# Changing a minibinder against a CarD family regulator

The target is a CarD family transcriptional regulator from a Lachnospiraceae bacterium, possibly just one domain of it. All structures and binding outcomes here are computer predictions, not measurements.

Target sequence: MFNVGDTVVCSNGVCRVEEIGPLAGMGKSAVGRTYYTLRPCFDNAATIYVPVDGDDDALRFALDREEVRELMDEIEDLEQINISDEKKRETEYKNAVNSKDPRKLIRIIKTMYFRRKARVESGKKSTAIDERYFRIAENRLYEEMALALGVDREEVKEYIRNYIEKK

Starting design: MPIIIEYKFKAKDRAEAEAKAKEIRNQPAAVSPNGRTITFGPLPDGTEYLLRFYPDDPPEYAFFETEEEAEAYFNSLED

The 79-residue binder lays its first strand alongside the target's Ala45–Tyr49 strand, joined by backbone hydrogen bonds from binder Ile4, Glu6 and Lys8. Binder Ile4, Arg52, Tyr54 and Phe74 surround Met26 in a target loop, while the binder's first helix reaches target Ile136. Each design is compared with the parent sequence, the best so far.

## Phe74Tyr + Glu78Lys

Phe74, in the binder's second helix, rests on target Met26, and Glu78 grazes target Lys28. Do these changes improve, impair or maintain binding?

Result: They likely maintain it, and the parent sequence stays. Tyr74 rests on target Gly27 instead, and Lys78 has no lasting contact. One loop contact seems to replace another.

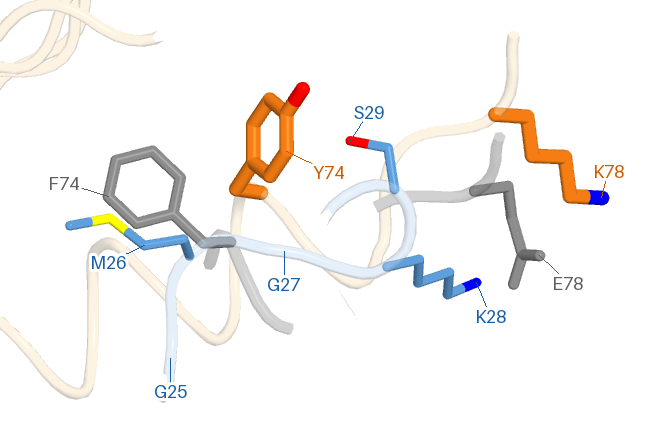
Phe74Tyr + Glu78Lys near target Met26, Gly27 and Lys28, with old side chains gray, new ones orange and target residues blue. Throughout, dashed lines are the polar contacts of just the one model drawn; a bond that most other predictions lack is treated as absent in the text.

## Pro2Ser + Glu6Asp

Pro2 lies against target Ser29 and Arg33. Glu6 pairs with target Thr47 through the backbone, and both touches and hydrogen-bonds to target Tyr49. What happens to affinity?

Result: Predicted affinity increases, and this becomes the parent sequence. The shorter Asp6 keeps the same contacts, while Ser2 only brushes target Arg33, Tyr35 and Pro51. Binder Val31 reaches target Lys94, and Phe74 leaves target Met26. These shifts don't clearly explain the gain.

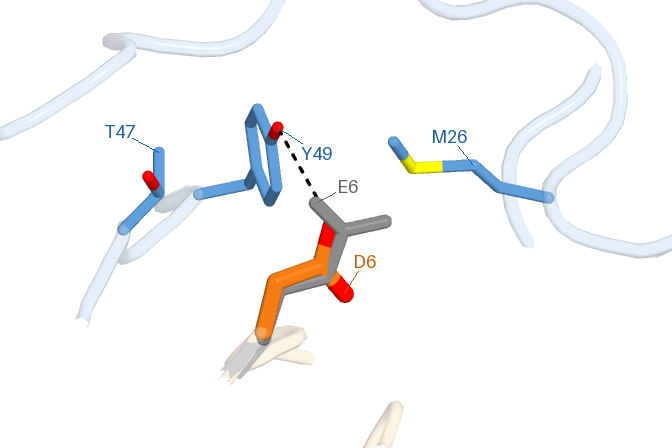
Glu6Asp with target Met26, Thr47 and Tyr49.

## Arg52Ile + Asp79Ala

Arg52, on the binder's third strand, lies against target Met26, and the terminal Asp79 skims target Lys28. Is this design better, worse or a tie?

Result: Far worse in the prediction, with no reliable placement on the target. Branched isoleucine may not replace arginine's long reach along the methionine, though Asp79Ala could contribute.

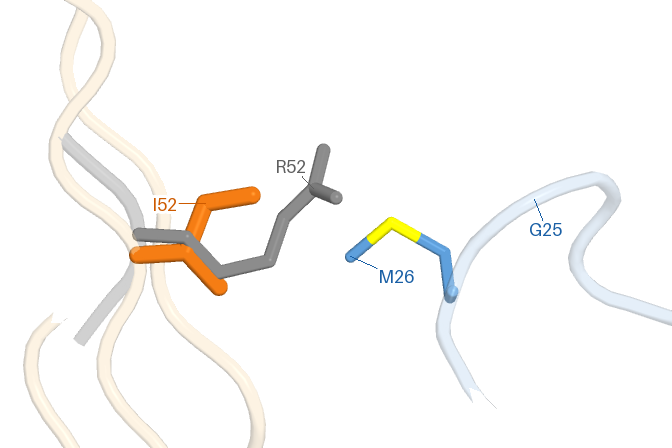
Arg52Ile beside target Gly25 and Met26.

## Lys8Met + Gln27Leu + Glu78Asp

Lys8 makes a backbone hydrogen bond with target Ala45. Gln27, in the first helix, has no regular contact, and Glu78 leans on target Lys28. Do these changes raise binding?

Result: They don't; predicted binding falls sharply, and the complex becomes uncertain. Methionine could in principle make the same backbone bond, so the cause is unclear.

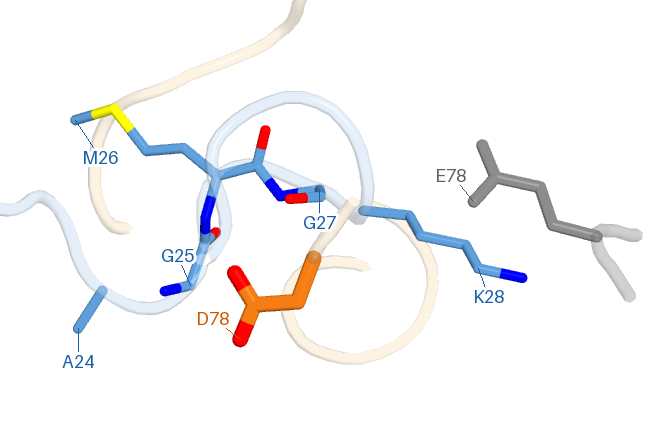
Glu78Asp, overlaid on the parent's pose, near target Gly27 and Lys28.

## Ser2Leu + Asp6Glu + Gln27Asp

Ser2 brushes target Arg33, Tyr35 and Pro51, Asp6 holds target Thr47 and Tyr49, and Gln27 has no partner. Is binding improved, impaired or maintained?

Result: Likely maintained, so the parent sequence stays. Leu2 meets target Ser29 and Arg33, and its backbone bonds to target Tyr35. Glu6 keeps the strand contacts, suggesting that either acid fits, and Asp27 remains unengaged.

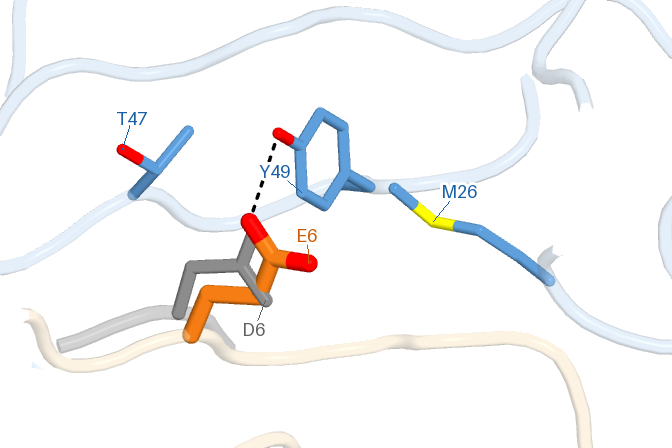
Asp6Glu with target Met26, Thr47 and Tyr49.

## Tyr7Asp

Tyr7, on the binder's pairing strand, covers target Ala46. How does this change affect affinity?

Result: Predicted affinity decreases greatly, and no dependable binding position emerges. This lone change swaps a broad ring for a small charged group, which probably covers the nonpolar alanine poorly and may also unsettle the binder's strand.

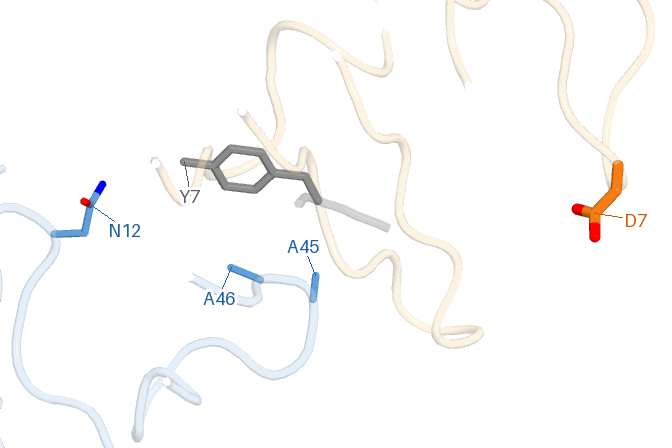
Tyr7Asp, overlaid on the parent's pose, near target Asn12, Ala45 and Ala46.

## Phe74Ile

In the parent sequence, Phe74 makes no consistent contact with the target. Better, worse or a tie?

Result: Predicted to be better, and the change is carried forward. Ile74 nestles against target Met26 and Gly27, and binder Asn75 gains a hydrogen bond to that glycine's backbone, although binder Val31 and Glu78 lose their contacts. A compact hydrophobic side chain probably fits this loop more closely than a ring does.

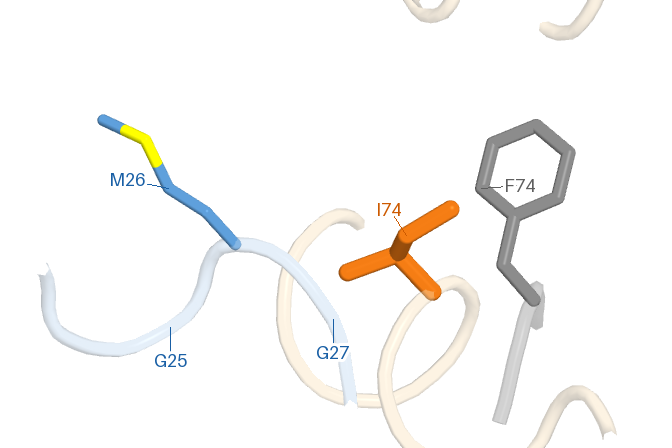
Phe74Ile against target Gly25, Met26 and Gly27.

## Ser2Asp + Ala29Ile + Arg52Lys

Ser2 lies lightly against target Arg33, Tyr35 and Pro51, Ala29 has no stable contact, and Arg52 rests on target Met26. Does this design raise binding?

Result: It doesn't; it lowers predicted binding. Asp2 forms a salt bridge with target Arg33, Ile29 grazes target Asn12, and Lys52 still meets target Met26. However, binder Ile4 loses its contact with that methionine, Tyr54 its hydrogen bond to it, and Asp6 its bond to target Tyr49. These losses may outweigh the salt bridge.

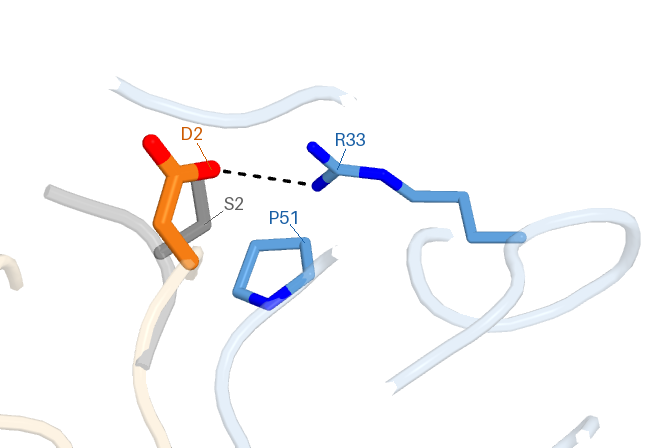
Ser2Asp near target Arg33 and Pro51.

## Ser2Lys + Asp6Glu

Ser2 sits loosely by target Arg33, Tyr35 and Pro51, and Asp6 engages target Thr47 and Tyr49. Do the changes improve, impair or maintain binding?

Result: They likely impair it. Glu6 preserves the strand contacts, and Lys2 turns to target Ser29. Since Glu6 also appears in an earlier tie, lysine is the likelier cause, perhaps through repulsion from target Arg33.

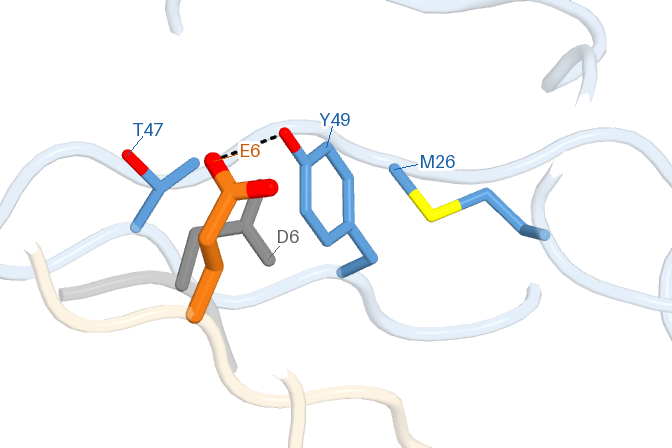
Asp6Glu beside target Met26, Thr47 and Tyr49.

## Ser2Lys + Asp6Glu + Ile74Tyr

The same pair at binder positions 2 and 6 now comes with a change to Ile74, which sits against target Met26 and Gly27. What is the effect on affinity?

Result: Predicted affinity decreases. Lys2 makes only glancing contacts, Glu6 adds target Met26, and Tyr74 just skims target Met26 and Ser29. Binder Tyr54 no longer rests on the methionine. The ring seems to fit less snugly, but the other two changes lower predicted binding without it.

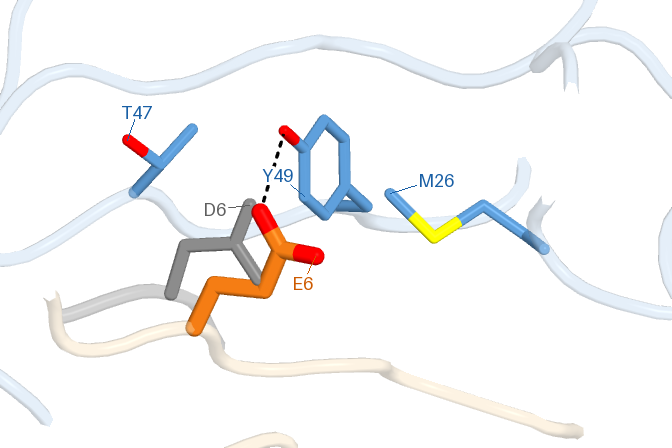
Asp6Glu among target Met26, Thr47 and Tyr49.

## Ile5Met + Asn75Ser + Leu77Val

Ile5 lies against target Ile48, Asn75 bonds to the backbone of target Gly27, and Leu77 brushes target Lys28. Better, worse or a tie?

Result: A predicted tie, leaving the parent sequence in place. Met5 keeps the nonpolar contact, Ser75 only grazes target Lys28, and Val77 has no firm contact. Binder Glu78 now bonds to the backbone of target Lys28 and Ser29, possibly replacing Asn75's hold on the loop.

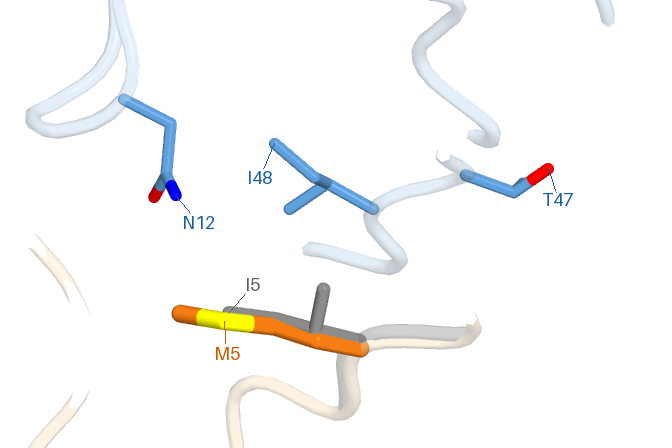
Ile5Met near target Asn12, Thr47 and Ile48.

## Ile5Arg + Tyr54His

Ile5 touches target Ile48. Tyr54, on the third strand, both leans on target Met26 and hydrogen-bonds to its backbone. Do these changes raise binding?

Result: They don't; predicted binding drops. Arg5 still touches target Ile48 and bonds to target Ser11 and Asn12, but His54 scarcely reaches target Met26. The shorter histidine probably gives up more than the new bonds supply, though neither change is tested alone.

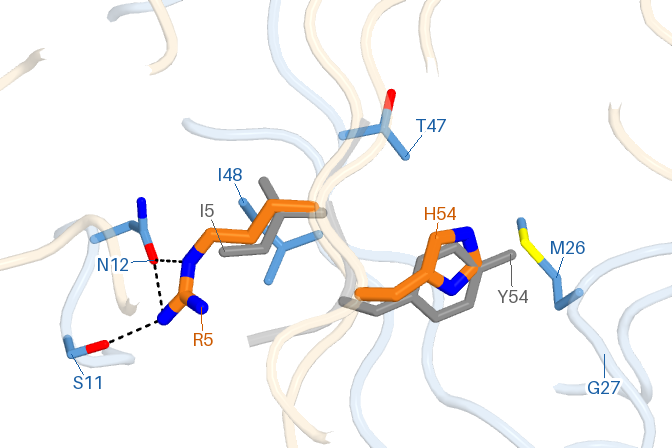
Ile5Arg + Tyr54His with target Ser11, Asn12, Met26 and Ile48.

## Arg52Asn + Ile74Val

Arg52 and Ile74 both flank target Met26, and Ile74 also meets target Gly27. Is binding improved, impaired or maintained?

Result: Likely impaired, and severely. Asn52 has no lasting contact, and Val74 only brushes target Gly27. Binder Tyr54 stops resting on target Met26, and Asn75 loses its backbone partner. Shortening both side chains appears to open the pocket around the methionine.

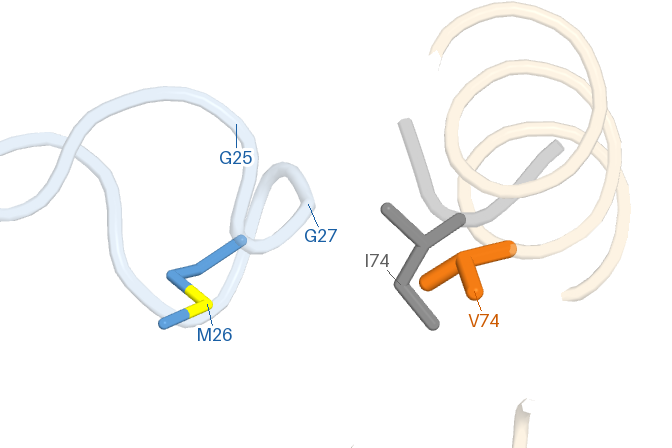
Ile74Val near target Gly25, Met26 and Gly27.

## Ile4Val + Tyr7Gly + Arg52Ile

Ile4 touches target Met26 and Tyr49 and pairs with the latter's backbone. Tyr7 covers target Ala46, and Arg52 lines target Met26. How does affinity respond?

Result: Predicted affinity decreases steeply, with no trustworthy arrangement of the complex. All three side chains shrink, probably stripping cover from both the target's strand and its loop. Their separate effects are unknown.

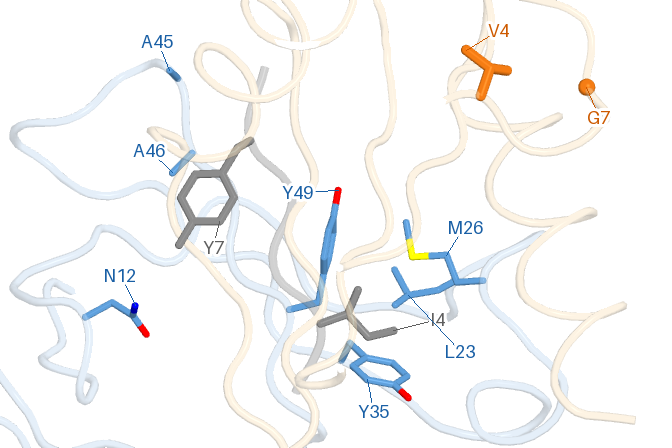
Ile4Val + Tyr7Gly, overlaid on the parent's pose, near target Met26, Ala46 and Tyr49.

## Pro28Arg + Arg52Tyr + Ile74Glu

Pro28, in the first helix, touches target Arg132. Arg52 and Ile74 border target Met26. Better, worse or a tie?

Result: Predicted to be far worse. Arg28 forms a salt bridge with target Asp43, and Tyr52 still meets target Met26, but Glu74 only skims target Gly27. Binder Ile4 and Tyr54 both lose the methionine. A charge beside this nonpolar side chain, or a ring at position 52, may disrupt the pocket.

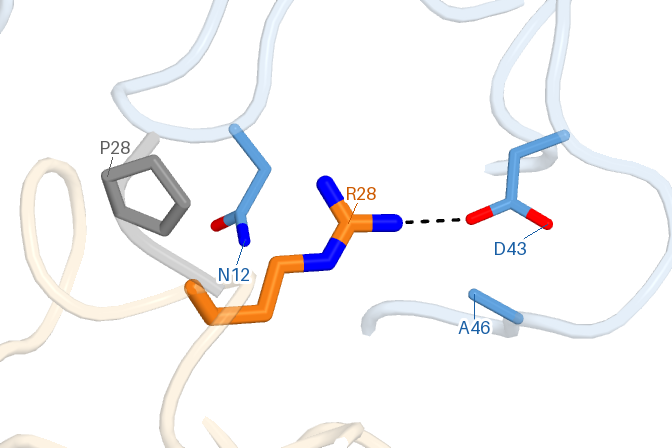
Pro28Arg, with the parent overlaid on the new pose, near target Asn12, Asp43 and Ala46.

## Pro28Met + Val31Thr + Asp79Asn

Pro28 touches target Arg132, Val31 in the same helix has no regular partner, and Asp79 grazes target Lys28. Do these changes raise binding?

Result: They do, by prediction, and all three are kept. Thr31 rests on target Ile136, and its backbone bonds to target Asn98. Met28 and Asn79 make no steady contacts, but binder Ala30 gains target Arg132 and Tyr7 gains target Ala45. The helix may seat better against the target's helices, though no single change can be credited.

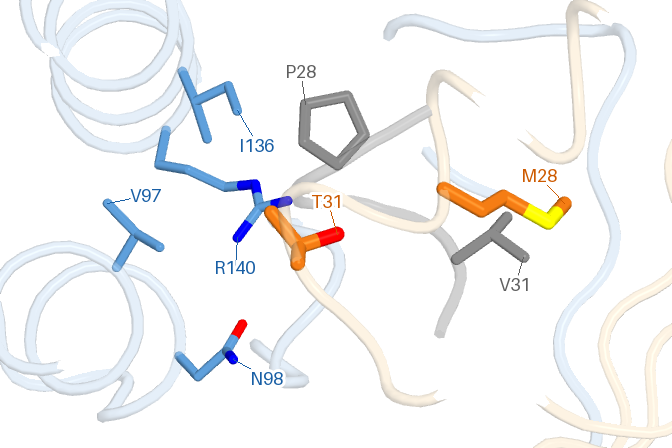
Val31Thr + Pro28Met, with the parent overlaid on the new pose, near target Asn98 and Ile136.

## The resulting design

The best design carries Pro2Ser + Glu6Asp + Pro28Met + Val31Thr + Phe74Ile + Asp79Asn. It is predicted to bind far better than the start, with a confidently modelled interface.

Final sequence: MSIIIDYKFKAKDRAEAEAKAKEIRNQMAATSPNGRTITFGPLPDGTEYLLRFYPDDPPEYAFFETEEEAEAYINSLEN

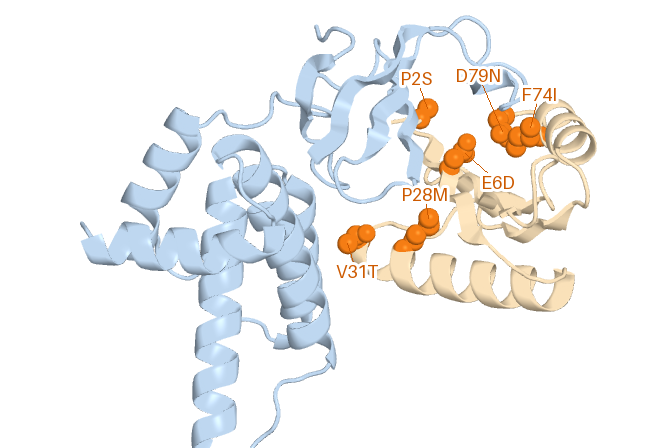
The whole final complex, with the target pale blue, the binder pale orange and side chains that differ from the start as orange spheres.

## What does this target want from a binder?

The predictions favor a binder strand paired with target Ala45–Tyr49 through positions 4, 6 and 8. Along it, they favor isoleucine at 4, a nonpolar side chain at 5 against target Ile48, an acid at 6 for target Tyr49, and tyrosine at 7 over target Ala46.

They also favor enclosing target Met26 with binder Ile4, Arg52, Tyr54 and Ile74. Isoleucine at 74 is the one gain traced to a single change. Every design that replaces Arg52 is predicted to bind worse, though each carries other changes too. Small binder residues at 30 and 31, alanine and threonine, add contacts with target Asn98, Arg132, Tyr133 and Ile136.

The predictions argue against aspartate at binder position 7 and, less directly, against lysine at 2 or shorter or acidic side chains around target Met26. New salt bridges and hydrogen bonds elsewhere do not rescue designs that loosen the hold on that methionine.